# Mutating a minibinder against a bacteriocin immunity protein

How can a small protein cover a helical surface where leucines and aromatic rings lie among lysines and acidic residues? It has to bury nonpolar atoms while leaving charged groups access to water or a partner. That is the problem posed by the target, a bacteriocin immunity protein from Lactiplantibacillus. All structures and binding effects described here are computed, and none is measured.

Target sequence: MDEEAEYFFQLIDQAYAENLENQPSGYKKCLLKAATDLCNGKSVIKVATDIYLTCQKDCIVPMGLPPKNRMLHGFIHDKLKSLSQKELRNLNIGHGLIATHFTFGPFL

Starting binder, 82 residues: GPDEGLSPLRREVKSVLENGELDEKDFDFEYDEEGEESLIAYLIKFGKKNRKNISFMIKNSKEFFEDDEEMYQAFASALLQN

Structure prediction before any mutation:
Amino acid sequence: MDEEAEYFFQLIDQAYAENLENQPSGYKKCLLKAATDLCNGKSVIKVATDIYLTCQKDCIVPMGLPPKNRMLHGFIHDKLKSLSQKELRNLNIGHGLIATHFTFGPFL
Amino acid sequence: GPDEGLSPLRREVKSVLENGELDEKDFDFEYDEEGEESLIAYLIKFGKKNRKNISFMIKNSKEFFEDDEEMYQAFASALLQN
């Protein structure tokens, strides 16, 4: 595993050790699968996405989690946010001018 | 022993790798052959398969769009149109 994957694994490990009895039973299984997938060479981005999607499916709000879980979800959100910024930038490059969009919006 | 000092997670990961027991489905971050598959497109796909979660997803995905309100509204509309 590379340095980032090892750090991510450590965050999952710390989160897994917290009391998660008040969460859906699948959440702890999700963390185990995520850690296993990292060991099997699955990318940090794909594993982060898997945890995020599990929370969407089970309606888990990260801010209601214990502290180590909140740190884990902070890492996940930062990782996925930087990915989506690249996607938005690529769309703007494909359309040319961002200023044109604001100037010629539906109200003009 | 060899498992001495391992955290609970590391012990369970070791067991899964040795025994192959974990039967959890992947949420594919699906690639696109044209190179256009993205996190945003995958979130829309996921929401269409899980319609009861759409309101939760709209609220909790806003940060991925930052200040691009038009793209966020397009995302929300794509989920709601289904």
């Amino acid at each position: 595993m590379d340095e980032e994957a090892e750090y991510f694994f450590q965050l999952i490990d710390q989160a897994y050790a917290e009391n998660l009895e008040n969460q859906p039973s699948g959440y702890k299984k999700c963390l185990l699968k995520a850690a296993t997938d990292l060991c099997n060479g699955k990318s940090v981005i794909k594993v982060a996405t898997d945890i995020y999607l599990t929370c969407q499916k089970d309606c888990i709000v990260p801010m209601g989690l214990p502290p180590k879980n909140r740190m884990l979800h902070g890492f996940i959100h930062d990782k996925l946010k930087s990915l989506s910024q690249k996607e938005l930038r690529n769309l703007n490059i494909g359309h040319g001018l961002i200023a044109t969009h604001f100037t010629f919006g539906p109200f003009l | 022993g060899p498992d001495e000092g391992l955290s609970p997670l590391r012990r369970e990961v070791k067991s899964v790798l040795e025994n192959g027991e974990l039967d959890e489905k992947d949420f594919d971050f699906e690639y696109d052959e044209e190179g256009e598959e993205s996190l945003i497109a995958y979130l829309i796909k996921f929401g269409k398969k899980n319609r009861k979660n759409i309101s939760f997803m709209i609220k909790n995905s806003k940060e991925f769009f930052e200040d691009d309100e038009e793209m966020y509204q397009a995302f929300a509309s794509a989920l709601l149109q289904n």

Each candidate is made from the baseline, the best design so far, and compared with it. Residues belong to the binder unless identified as the target's.

Candidate 1. Which way do Glu12Asp and Leu22Asp shift predicted affinity? Prediction: Downward; affinity likely drops. In the baseline, Glu12 in helix 1 hydrogen-bonds to target Tyr16, and loop residue Leu22 rests against target Leu32 and Lys33. Aspartate may be too short for the first role and too polar for the second. The candidate cannot be placed reliably on the target, so its own contacts are unknown.

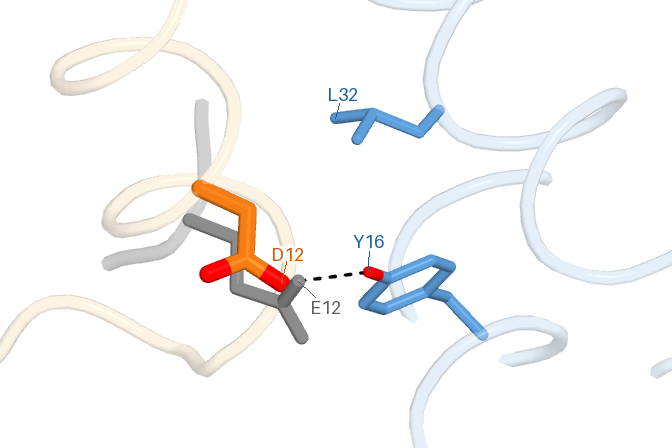
Glu12Asp near target Tyr16 and Leu32, with the old side chain gray, the new one orange and target residues blue. These views use one predicted model apiece and draw its polar contacts as dashes; some don't hold up in repeat predictions, and the text doesn't count them.

Candidate 2. What effect do Leu17Ile and Leu39Pro have on modelled affinity? Prediction: Affinity decreases sharply. Leu17 in helix 1 touches target Thr36, while Leu39 in helix 2 meets target Leu80 and makes a backbone hydrogen bond to target Glu87. No clear binding arrangement emerges afterward. Proline lacks an amide hydrogen and may distort the start of helix 2.

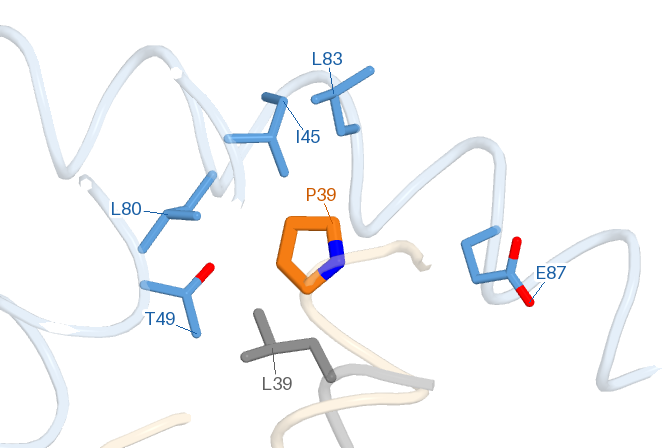
Leu39Pro with target Leu80, Leu83 and Glu87.

Candidate 3. Is the Leu9Trp, Phe29Asp variant expected to outperform the baseline? Prediction: No; it underperforms badly. Leu9 in helix 1 nestles among target Ile12, Asp13, Tyr16, Leu32 and Ala35, whereas loop residue Phe29 has no lasting partner. Tryptophan may overfill the leucine's niche, though the new contacts are uncertain.

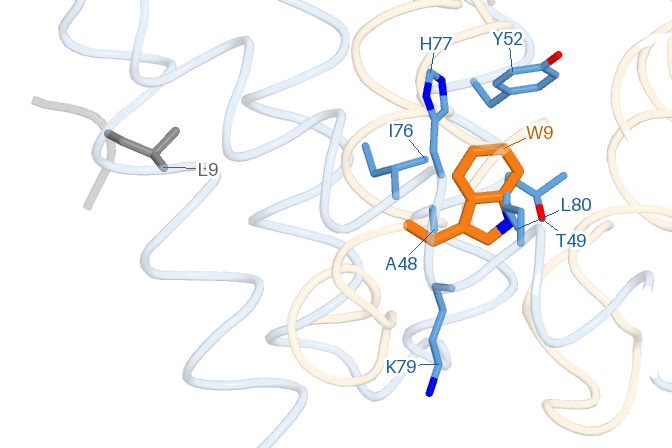
Leu9Trp, overlaid on the baseline pose, with target Tyr52, His77 and Leu80.

Candidate 4. In which direction do Ile40Arg and Glu66Asp move computed affinity? Prediction: Steeply downward. Ile40 in helix 2 makes a backbone hydrogen bond to target Glu87, and loop residue Glu66 hydrogen-bonds to target Gln85. The candidate's placement is unresolved, but arginine's bulk and charge, or aspartate's shorter reach, could disturb these links.

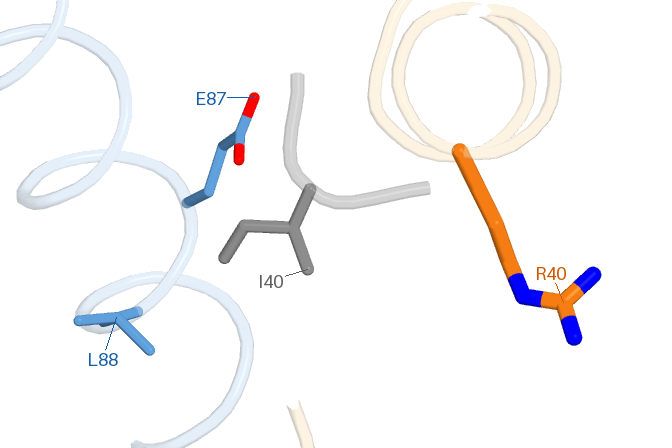
Ile40Arg, overlaid on the baseline pose, with target Glu87 and Leu88.

Candidate 5. How do Glu12Met and Phe27Arg affect predicted affinity? Prediction: Affinity decreases. Methionine is a poor substitute for Glu12 as a hydrogen-bond partner of target Tyr16. Loop residue Phe27 has no persistent contact, and without a dependable new complex its role is unexplained.

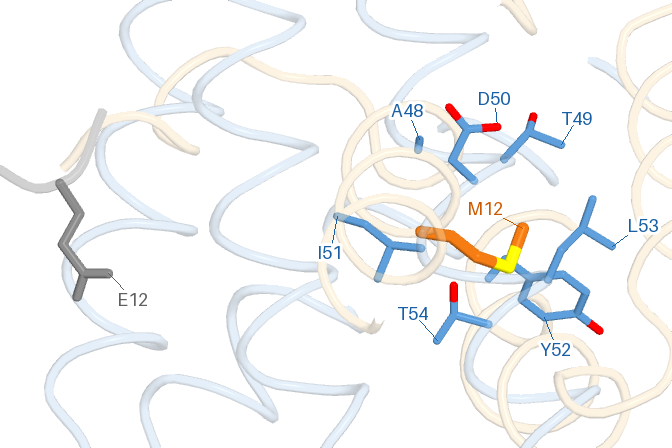
Glu12Met, overlaid on the baseline pose, with target Thr49, Tyr52 and Leu53.

Candidate 6. Do Leu39Lys and Glu70Phe improve on the baseline's modelled binding? Prediction: No; the variant falls far short. Lysine brings charge where Leu39 meets target Leu80, plausibly a poor match. Glu70 in helix 4 has no regular partner, and the new geometry is uncertain.

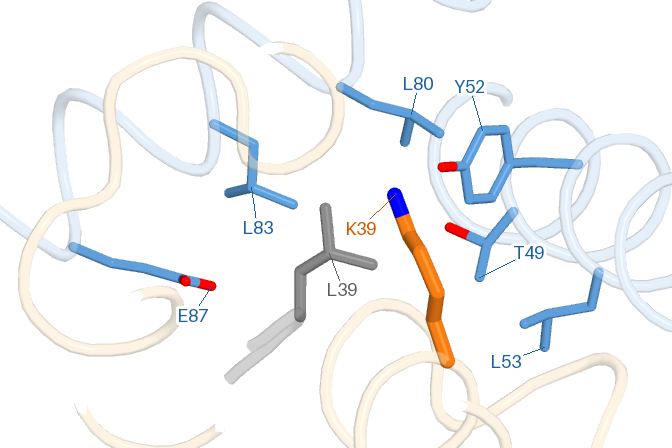
Leu39Lys, overlaid on the baseline pose, with target Leu80, Leu83 and Glu87.

Candidate 7. Which way do Tyr31Phe and Ser61Asp shift expected affinity? Prediction: Downward; affinity likely drops greatly. Neither loop residue Tyr31 nor Ser61 in helix 3 consistently touches the target, and the candidate has no reliable placement, so contacts do not explain the loss.

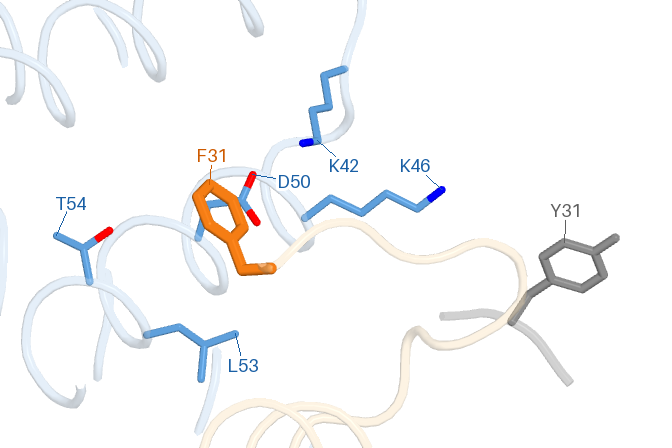
Tyr31Phe, overlaid on the baseline pose, with target Lys46, Asp50 and Leu53.

Candidate 8. What do Leu17Ile and Asn53Ser do to computed affinity? Prediction: Affinity decreases greatly. Leu17 lies against target Thr36, and Asn53 in helix 3 against target Lys57. Altered branching and a shorter side chain might loosen these contacts, although the resulting interface is undetermined.

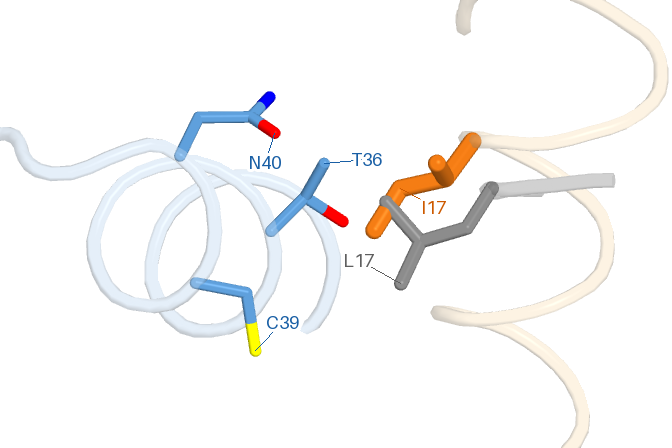
Leu17Ile with target Thr36, Cys39 and Asn40.

Candidate 9. Is the Glu24Gln, Phe56Trp variant predicted to beat the baseline? Prediction: No; it trails by a wide margin. Loop residue Glu24 only grazes target Lys33, while Phe56 in helix 3 leans on target Gln56. The larger ring may fit poorly, but no trustworthy complex is available to show this.

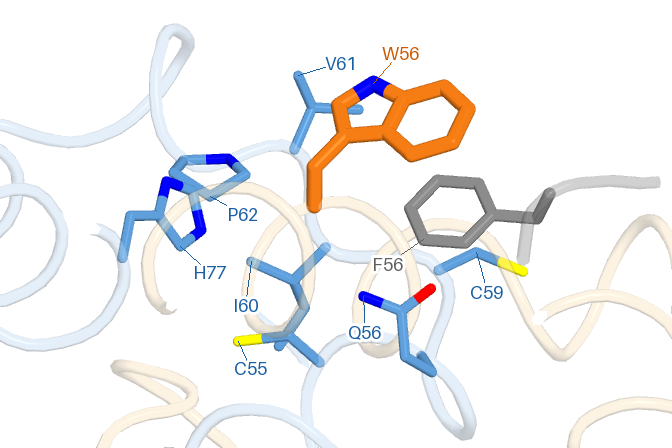
Phe56Trp, overlaid on the baseline pose, with target Gln56, Cys59 and Ile60.

Candidate 10. Where do Leu22Tyr and Phe29Leu take modelled affinity? Prediction: Sharply downward. Tyrosine may crowd the spot that Leu22 occupies beside target Leu32 and Lys33. Phe29 has no stable contact to lose, and the candidate's position is unclear.

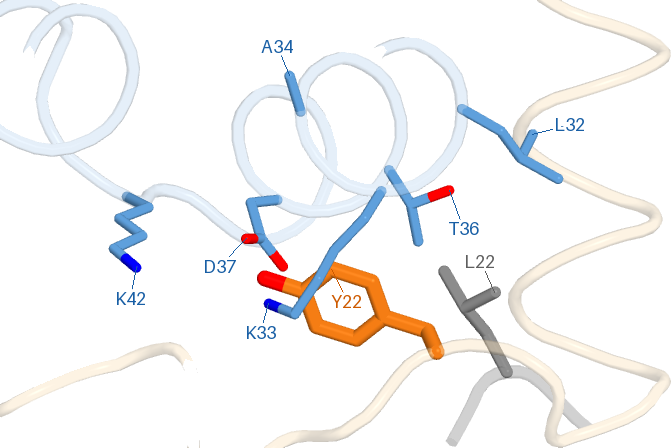
Leu22Tyr, overlaid on the baseline pose, with target Leu32, Lys33 and Thr36.

Candidate 11. How do Ile40His and Phe64Tyr affect expected affinity? Prediction: Affinity decreases steeply. Phe64 in helix 3 sits among target Tyr52, Leu80, Lys81 and Ser84, where an added hydroxyl could be costly to bury. Histidine might also unsettle Ile40's backbone link to target Glu87. The new contacts cannot be assigned.

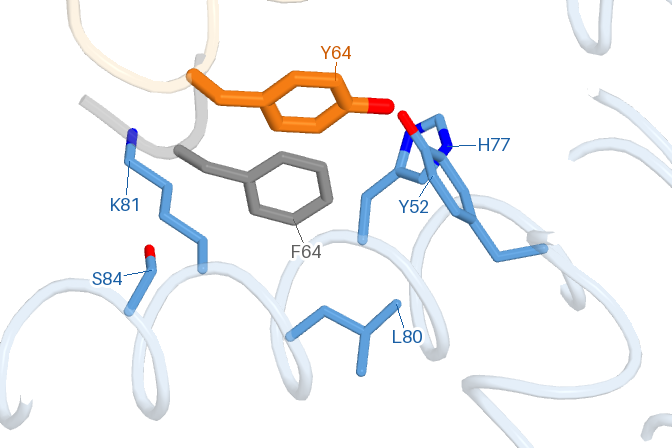
Phe64Tyr, overlaid on the baseline pose, with target Tyr52, Leu80, Lys81 and Ser84.

Candidate 12. Is the Glu63Phe, Phe64Trp variant expected to outperform the baseline? Prediction: Yes, by a wide margin. In helix 3, Glu63's hydrogen bond to target His77 gives way to a ring lying against target Tyr52, His77 and Lys81. Trp64 keeps Phe64's neighbours and trades a backbone hydrogen bond to target Ser84 for a hydrogen bond to target Tyr52. The binder shifts, bringing Phe27, Tyr31 and Glu33 against target Cys30, Thr49 and Lys46, respectively. Ile40 loses its bond to target Glu87, and Phe46 and Glu66 lose their packing against target Leu53 and Gln85. Greater nonpolar burial may explain the gain, though neither mutation can be credited alone. Both enter the baseline.

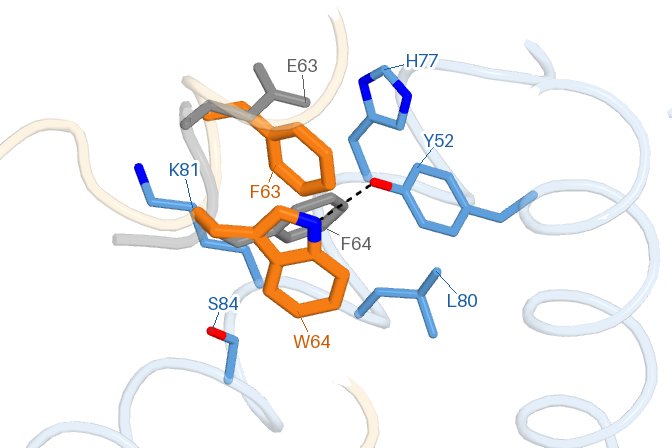
Glu63Phe and Phe64Trp with target Tyr52, His77, Leu80, Lys81 and Ser84.

Candidate 13. Which way do Tyr31Phe and Ala41Asp shift predicted affinity? Prediction: Far downward. Tyr31 now touches target Thr49, while Ala41 in helix 2 has no consistent partner. Aspartate might disturb the binder's fold, but with the complex unresolved, contacts offer no explanation.

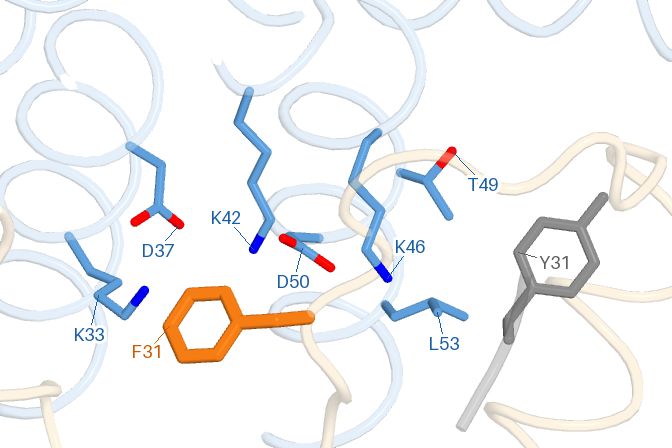
Tyr31Phe, overlaid on the baseline pose, with target Lys46, Thr49 and Asp50.

Candidate 14. What effect do Leu43Tyr and Phe63Tyr have on computed affinity? Prediction: Affinity decreases sharply. Leu43 in helix 2 and Phe63 both press against target Tyr52. Extra bulk and hydroxyl groups may disrupt this cluster, although the new arrangement is uncertain.

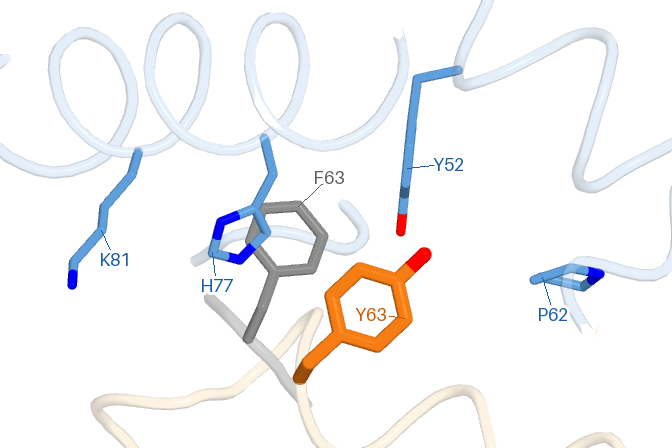
Phe63Tyr with target Tyr52, Pro62, His77 and Lys81.

Candidate 15. Do Phe29Leu and Leu39Lys improve on the baseline's modelled binding? Prediction: No; the variant greatly underperforms. Phe29 now spans target Leu53, Thr54 and Lys57, and Leu39 brushes target Thr49, Leu53, Leu80 and Glu87. Losing the ring or adding charge near leucines could hurt, but no dependable placement emerges.

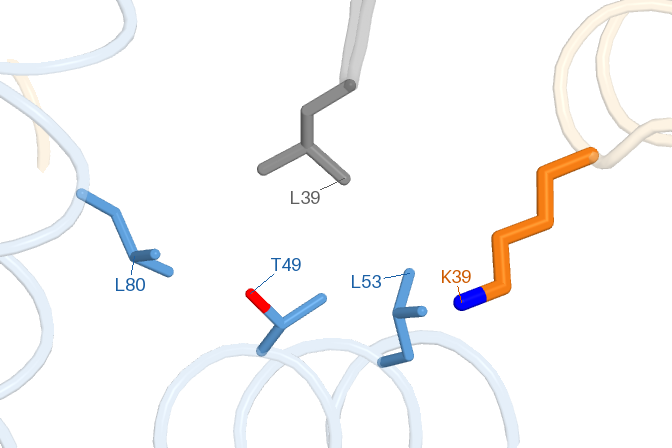
Leu39Lys, overlaid on the baseline pose, with target Thr49, Leu53 and Leu80.

Candidate 16. In which direction do Tyr31Phe and Trp64Leu move expected affinity? Prediction: Upward; affinity likely rises. Phe31 keeps the contact with target Thr49 and adds target Leu83, a suitable neighbour for a ring without a hydroxyl. Leu64 gives up target Tyr52 and Lys81, stays against target Leu80 and Ser84, and makes backbone hydrogen bonds to target Ser84 and Gln85. Asp26 and Phe29 gain backbone hydrogen bonds to target Lys57 and Lys46, respectively, and Leu39 settles against target Leu83. Meanwhile, Leu17 leaves target Thr36 and Glu33 leaves target Lys46. The smaller Leu64 may allow a closer overall fit, but its effect is not isolated. Both mutations join the baseline.

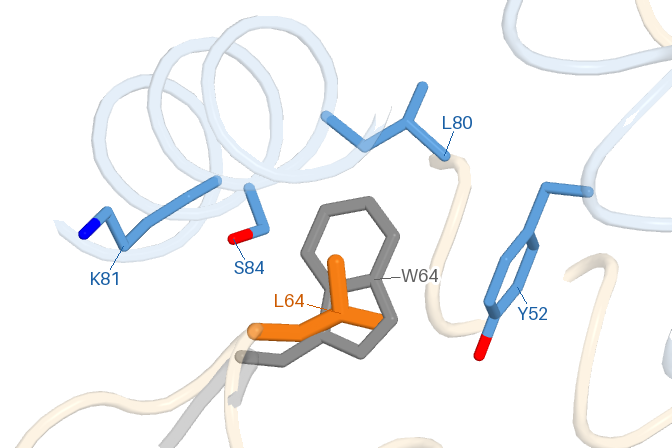
Trp64Leu with target Tyr52, Leu80, Lys81 and Ser84.

Candidate 17. How do Leu9Ile and Leu43Glu affect predicted affinity? Prediction: Affinity decreases greatly. Isoleucine may fit Leu9's niche by target Ile12 and Leu32 less well, and glutamate puts charge where Leu43 covers target Tyr52. The candidate's own contacts remain unknown.

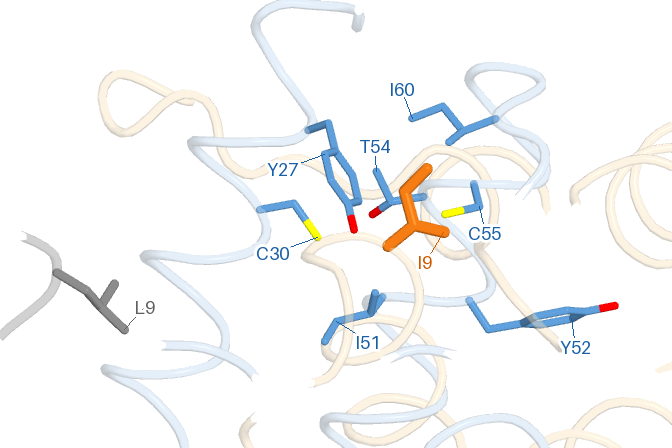
Leu9Ile, overlaid on the baseline pose, with target Tyr27, Cys30 and Ile51.

Candidate 18. Is the Ala41Asp, Ser61Asp variant expected to beat the baseline? Prediction: No; it falls far behind. Ser61's hydrogen bond to target Tyr52 disappears, and neither aspartate finds a lasting partner. The binder shifts, gaining a salt bridge from Asp28 to target Lys57, a contact from Leu39 to target Ile45 and a hydrogen bond from Tyr42 to target Asp50. However, Phe29 loses its backbone bond to target Lys46, and Val16 and Phe31 part from target Thr36 and Thr49. The gains apparently do not offset these losses and the added charges.

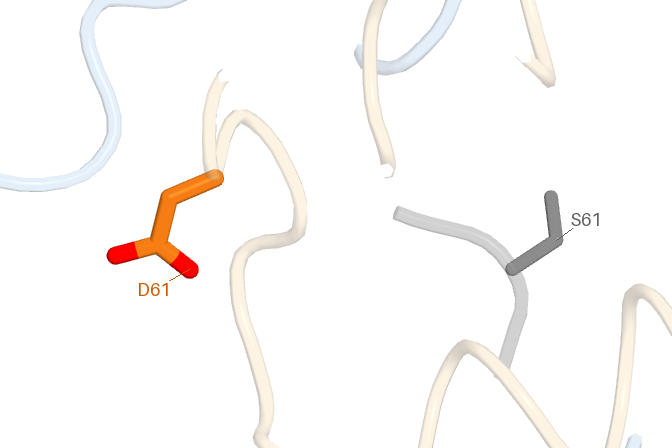
Ser61Asp, with the old binder overlaid on the new pose and no target residue close enough to draw.

The best design overall is candidate 16, which is predicted to bind far better than the start. It carries Tyr31Phe, Glu63Phe and Phe64Leu, the last reached by way of tryptophan.

Final sequence: GPDEGLSPLRREVKSVLENGELDEKDFDFEFDEEGEESLIAYLIKFGKKNRKNISFMIKNSKFLFEDDEEMYQAFASALLQN

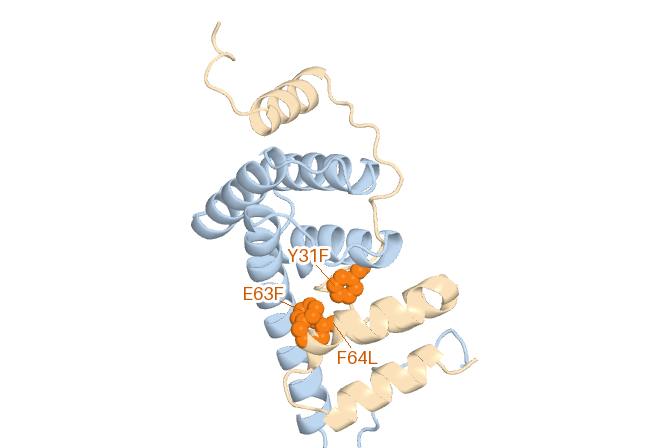
The final complex, with the target pale blue, the binder pale orange and side chains that differ from the start as orange spheres.

What does this target want from a binder? The predictions favor nonpolar cover around target Tyr52, Leu80 and Leu83, supplied by phenylalanines at 31 and 63 and leucines at 39, 43 and 64, with Ser61 hydrogen-bonding to the tyrosine. Phe27, Phe29 and Phe56 extend that cover. In helix 1, they favor keeping Leu9 in its niche, Arg10 paired with target Asp13, and Glu12 reaching target Tyr16.

The predictions disfavor candidates with charge at 39, 40 or 43, proline at 39, aspartate at 41 or 61, tyrosine at 43, 63 or 64, or replacements for Leu9, Glu12, Leu22 and Phe29. Because the mutations come in pairs, these cautions are provisional: Tyr31Phe appears in large predicted losses as well as in the best design.